Q: The target is a bacterial DUF2442 domain-containing protein.

Target sequence: MLIDVVSVKTTPDFQLELAFQNGEQRRFDMRPLLTMRPWSRISSSQLFHRAKIAYGTVIWPGEIDIAPETLYDDSTPL

Starting binder sequence: SVDEEIARNVKALRAKHPKLSEKDAIRLVAAARRELKNPGLPASKGVGQFIAERRPDLAPPYNDLFEFMRRANQ

All structures and binding outcomes here are computed predictions, not assay measurements.

Does the binder mutation A43->L tend to improve or spoil predicted binding?

A: It tends to improve it. The binder's loop alanine only grazes target T70, whereas leucine reaches target L33 and W39, probably burying more hydrophobic surface. This candidate becomes the incumbent, the best design so far, on which further mutations are made.

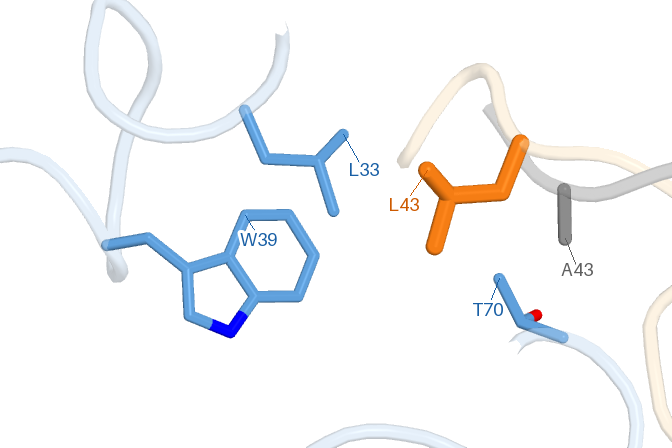
A43->L beside target L33, W39 and T70, with the old side chain gray, the new one orange and target residues blue. Throughout, dashed lines are the polar contacts of just the one model drawn; only those that persist from model to model count as bonds in the text.

Q: Judge R34->P with K37->L: does predicted binding drop?

A: Yes, sharply. In binder helix 2, R34 lies against target D65, I66 and A67 and forms a salt bridge with D65, while K37 only brushes target E63. The candidate has no reliable pose. Proline removes a charge and may distort the helix, though the two mutations are not separated.

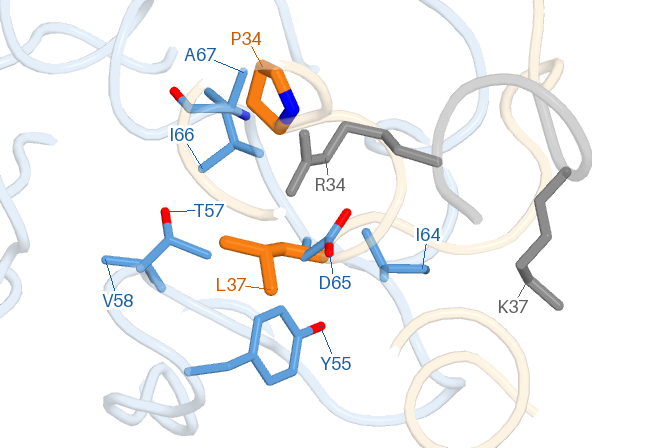
R34->P and K37->L laid onto the earlier pose, near target D65, I66 and A67.

Q: What consequence does V2->L with F50->K have for binding?

A: Predicted binding is about unchanged, so neither is kept. In binder helix 1, leucine retains valine's contacts with target Y55 and E63 but loses I59. In helix 3, position 50 leaves target M1 and L2 for E69 and a salt bridge with D73. Gains and losses may cancel.

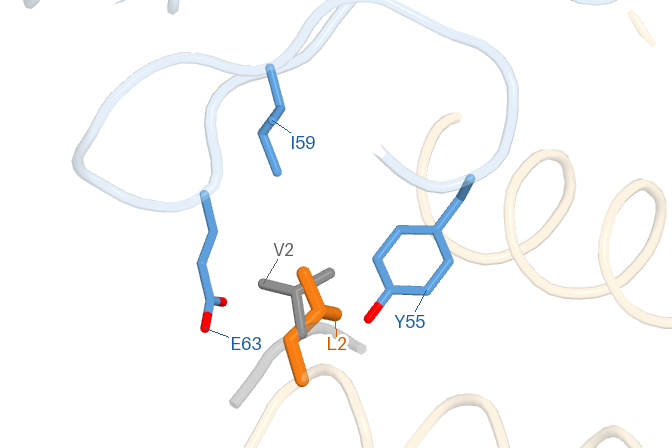
V2->L with target Y55, I59 and E63.

Q: Summarise the binding consequence of F50->K alone.

A: Reduced binding is predicted. Lysine makes the same exchange of partners, and binder L43 also loses target L33 and W39. The salt bridge apparently cannot repay the lost packing here, and V2->L seems to offset that cost in the previous candidate.

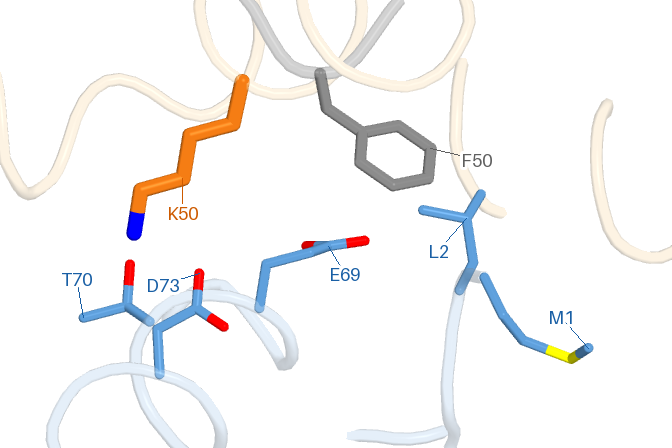
F50->K with target M1, L2, E69 and D73.

Q: Does V2->L with A30->L bind more tightly than the incumbent?

A: Yes, more tightly in the prediction, and both carry forward. Binder L2 gives up target Y55 and I59 but adds a backbone hydrogen bond to target E63. Binder L30, in helix 2, rests on target Y55 as alanine does, while binder D3 and I26 gain contacts with that tyrosine. Enclosing its ring more fully may explain the benefit.

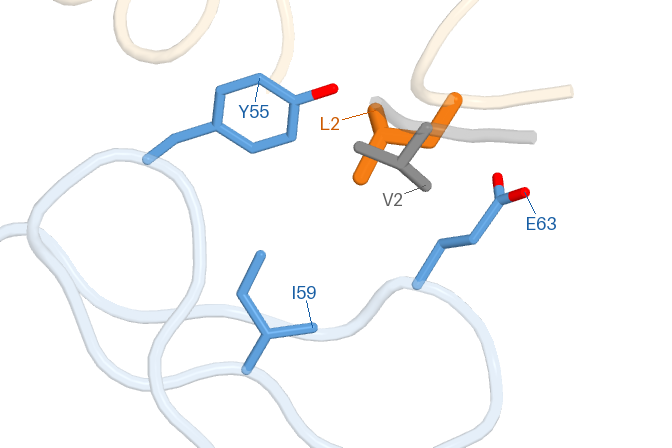
V2->L beside target Y55, I59 and E63.

Q: On this incumbent, does F50->K tend to improve or spoil binding?

A: It tends to improve predicted binding, and it is kept. Lysine trades packing on target M1, L2 and E69 for the D73 salt bridge. Binder R27 gains a hydrogen bond to the target I3 backbone, binder L43 gains a backbone bond to target T70, and binder P42 meets target M36. Every K50 candidate so far makes the bridge, so the surroundings probably decide its value. Only A30->L separates this sequence from the earlier V2->L, F50->K candidate.

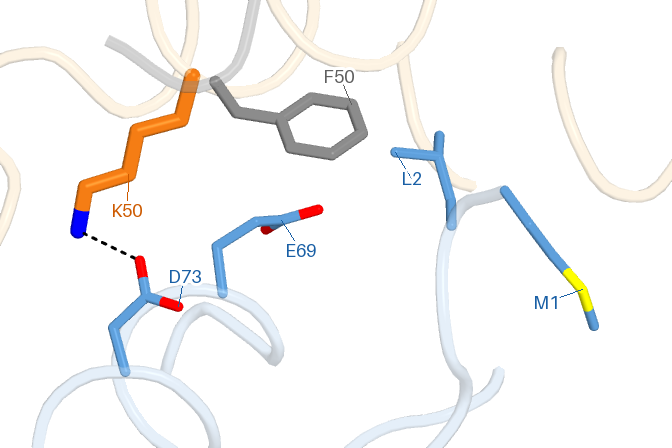
F50->K beside target M1, L2, E69 and D73.

Q: Judge S1->Y with R55->L: does predicted binding drop?

A: Yes, by a wide margin. The binder's first residue goes from grazing target E63 to a backbone hydrogen bond with target Y55. However, binder L2 leaves target E63, and binder D3 loses its bond to target Y55 and approaches E63, a like charge. Binder loop position 55 also loses target L2. Either disturbance could be responsible.

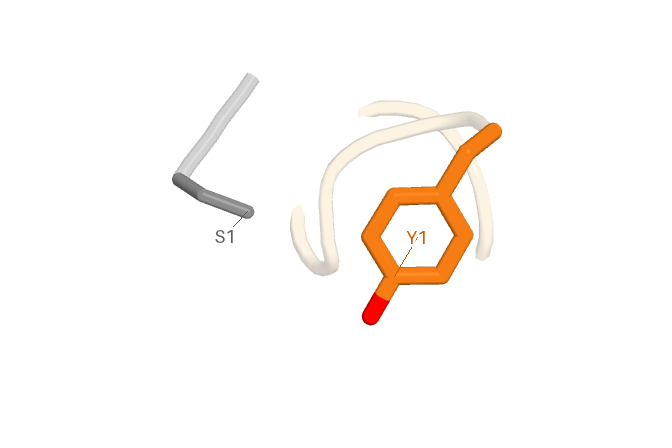
S1->Y, with the old binder laid onto the new pose and no target residue close enough to draw.

Q: What does D24->E with R33->K do to binding?

A: Modelled binding becomes weaker. In binder helix 2, position 24 hardly reaches target L2 with either acid. Binder R33 holds target E63 by both a salt bridge and a hydrogen bond to its backbone, while lysine makes no lasting contact. Arginine's longer, forked side chain probably suits that double role, although its effect is not isolated.

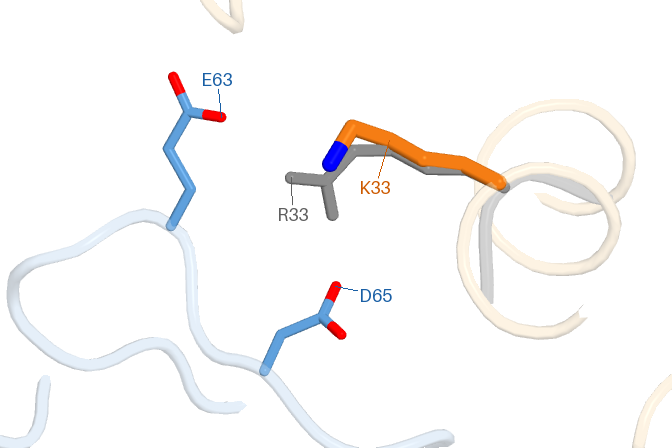
R33->K with target E63 and D65.

Q: Summarise the effect of L2->V with E53->A.

A: Greatly reduced binding is predicted. Binder V2 still touches target E63 but lacks the backbone hydrogen bond, and binder R33 loses its bond to the E63 backbone. Binder position 53, in helix 3, has no stable target contact either way. A looser hold on E63 is a plausible cause, but E53->A could matter indirectly.

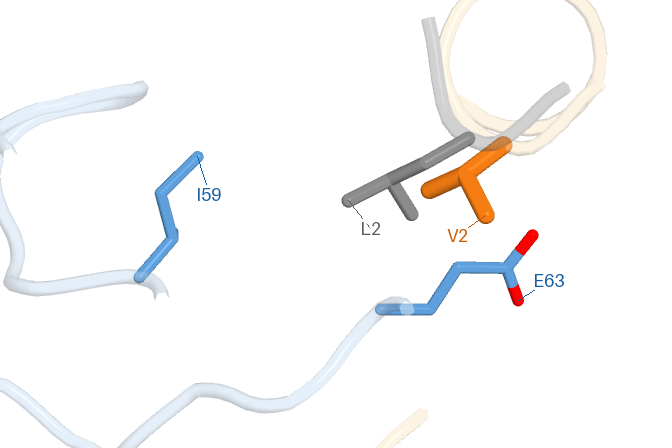
L2->V with target I59 and E63.

Q: Does I26->L with L43->F bind more tightly than the incumbent?

A: No, it is predicted to bind far less tightly. Binder position 26, in helix 2, stays on target Y55, but binder F43 loses leucine's contacts with target L33 and T70. Hydrogen bonds from binder L2 and R33 to target E63 disappear too. The ring may fit poorly, or the altered branching at 26 may shift the helices.

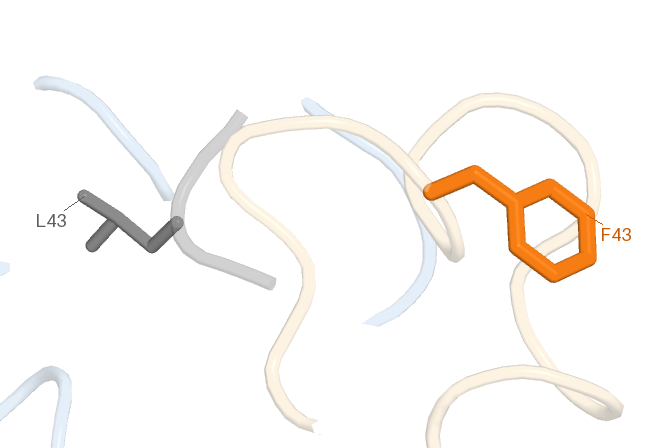
L43->F, with the old binder laid onto the new pose and no target residue within drawing range.

Q: Does D3->W tend to improve or spoil binding?

A: It tends to spoil predicted binding, and badly. In binder helix 1, a hydrogen bond to target Y55 gives way to packing against it. Binder I6 loses that tyrosine, and binder L2 and K23 lose hydrogen bonds to target E63 and Q21, respectively. The bulky indole probably displaces its neighbours.

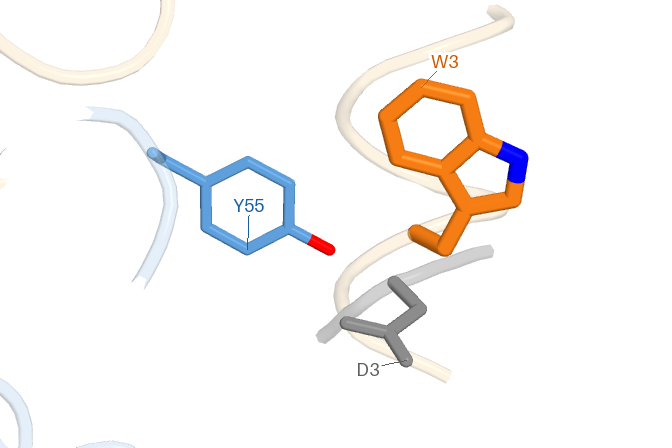
D3->W with target Y55.

Q: Judge R33->Y with I51->H: does predicted binding drop?

A: Yes, steeply. In the incumbent, R33 pairs with target E63, and I51, in helix 3, sits against target L2 and E69. Tyrosine removes a charge and histidine makes a packing position more polar. Both could hurt, but the pose is too uncertain to show new contacts.

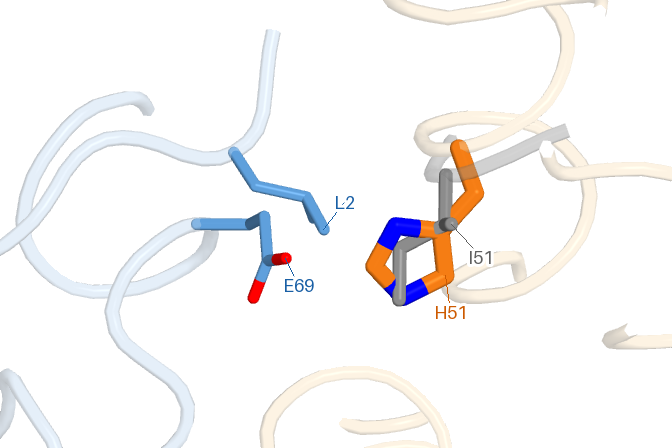
I51->H with target L2 and E69.

Q: What consequence does K45->Y have for binding?

A: Essentially none is predicted, so the incumbent stays. Neither side chain at this binder loop position holds a consistent target contact. Binder P42 loses target M36, apparently at little cost.

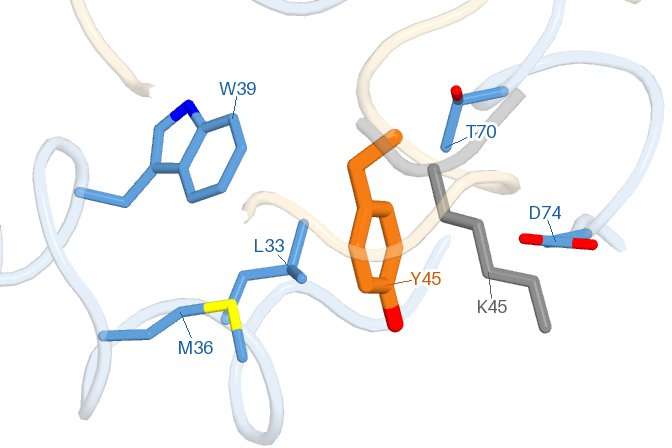
K45->Y near target L33, W39 and T70, with the old binder laid onto the new pose.

Q: Summarise the binding consequence of N38->M.

A: Reduced binding is expected. This binder loop residue keeps target P38 and adds W39, but binder L43 loses its backbone bond to target T70, and binder I51 loses target E69. Accommodating methionine may cost more than its extra contact provides.

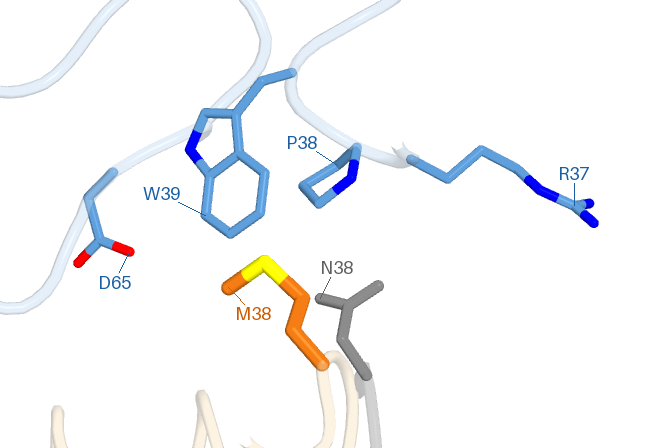
N38->M with target P38 and W39.

Q: Does R54->K bind more tightly than the incumbent?

A: No, less tightly, according to the prediction. In binder helix 3, lysine keeps the salt bridge to target D73 and adds contact with target L2, yet binder L43 again loses its bond to target T70. Charge alone seems insufficient here.

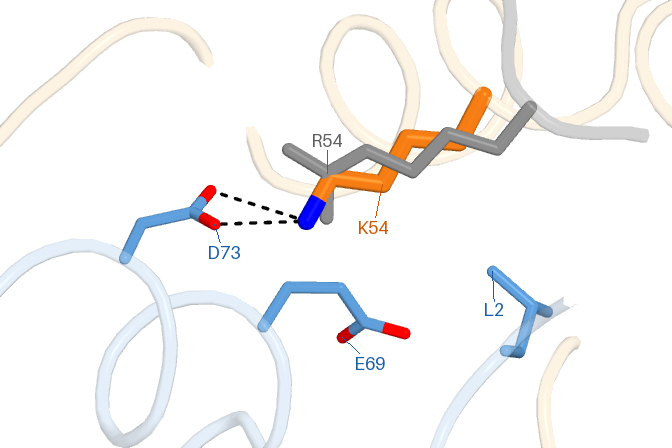
R54->K with target L2, E69 and D73.

Q: Does K45->Y with V47->A tend to improve or spoil binding?

A: It tends to improve predicted binding, and both mutations are kept. Binder Y45 now nestles against target L33, W39 and T70, while binder loop position 47 moves from target A67 to E69. Binder R34, P42 and L43 give up target I66, M36 and L33, respectively. Since K45->Y alone changes little, the smaller alanine probably lets the loop settle where tyrosine can reach the target.

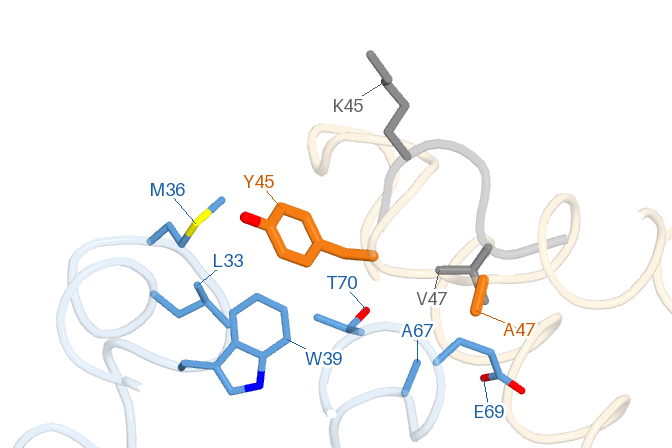
K45->Y and V47->A near target L33, W39, A67, E69 and T70, with the old binder laid onto the new pose.

Q: Judge K11->A with E35->G: does predicted binding drop?

A: Yes, heavily. Neither binder position, in helices 1 and 2, engages the target steadily before or after. Binder R27 loses its bond to the target I3 backbone, but the contacts hardly explain so large a drop. Glycine may destabilise helix 2.

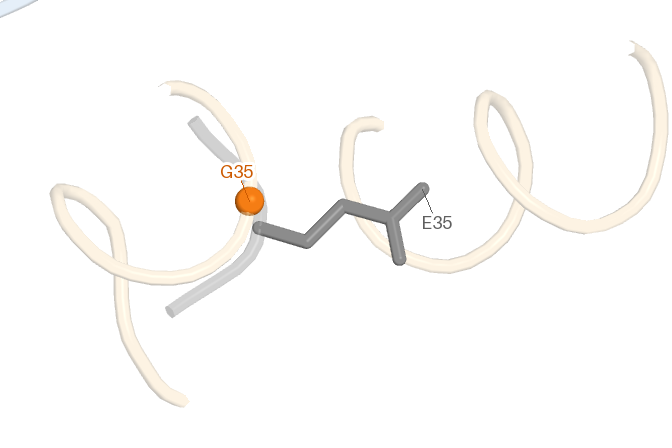
E35->G, with the old binder laid onto the new pose and no target residue near enough to show.

Q: Which design is best overall?

A: The one carrying V2->L, A30->L, A43->L, K45->Y, V47->A and F50->K. Its predicted binding is far better than the starting design's, and its interface is modelled with confidence.

Its sequence: SLDEEIARNVKALRAKHPKLSEKDAIRLVLAARRELKNPGLPLSYGAGQKIAERRPDLAPPYNDLFEFMRRANQ

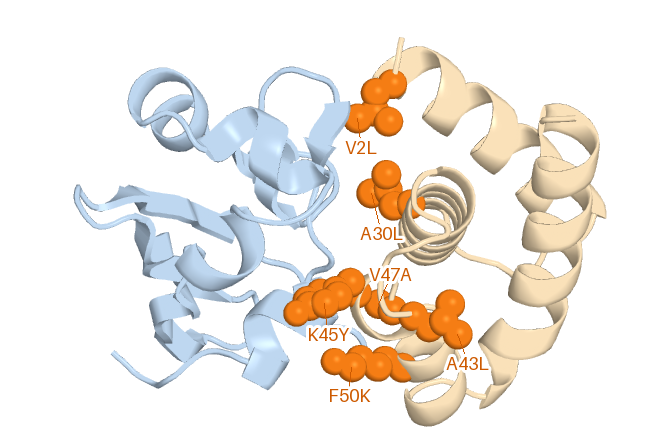
The whole final complex, with the target pale blue, the binder pale orange and side chains that differ from the start as orange spheres.

Q: What does this target want from a binder?

A: The predictions favor positive side chains facing its acidic ones: binder K23 and R27 at target D4, R27 also at target E69, binder R33 at target E63, binder R34 at target D65, and binder K50 and R54 at target D73. Arginine is preferred at 54 and probably at 33, while K50 depends on its surroundings.

They also favor covering two aromatic sites. Target Y55 takes aliphatic packing from binder I6, I26 and L30 and a hydrogen bond from binder D3, with binder L2 holding nearby target E63. The target's L33 and W39 patch takes binder Y45, supported by L41 and a small residue at 47. Elsewhere, binder I51 and R55 cover target L2.

The predictions disfavor tryptophan at binder position 3 and methionine at 38. Less certainly, because these come in pairs, they argue against proline or glycine in helix 2 and phenylalanine at 43. An added contact is often a poor trade when it costs established hydrogen bonds to target E63 or T70.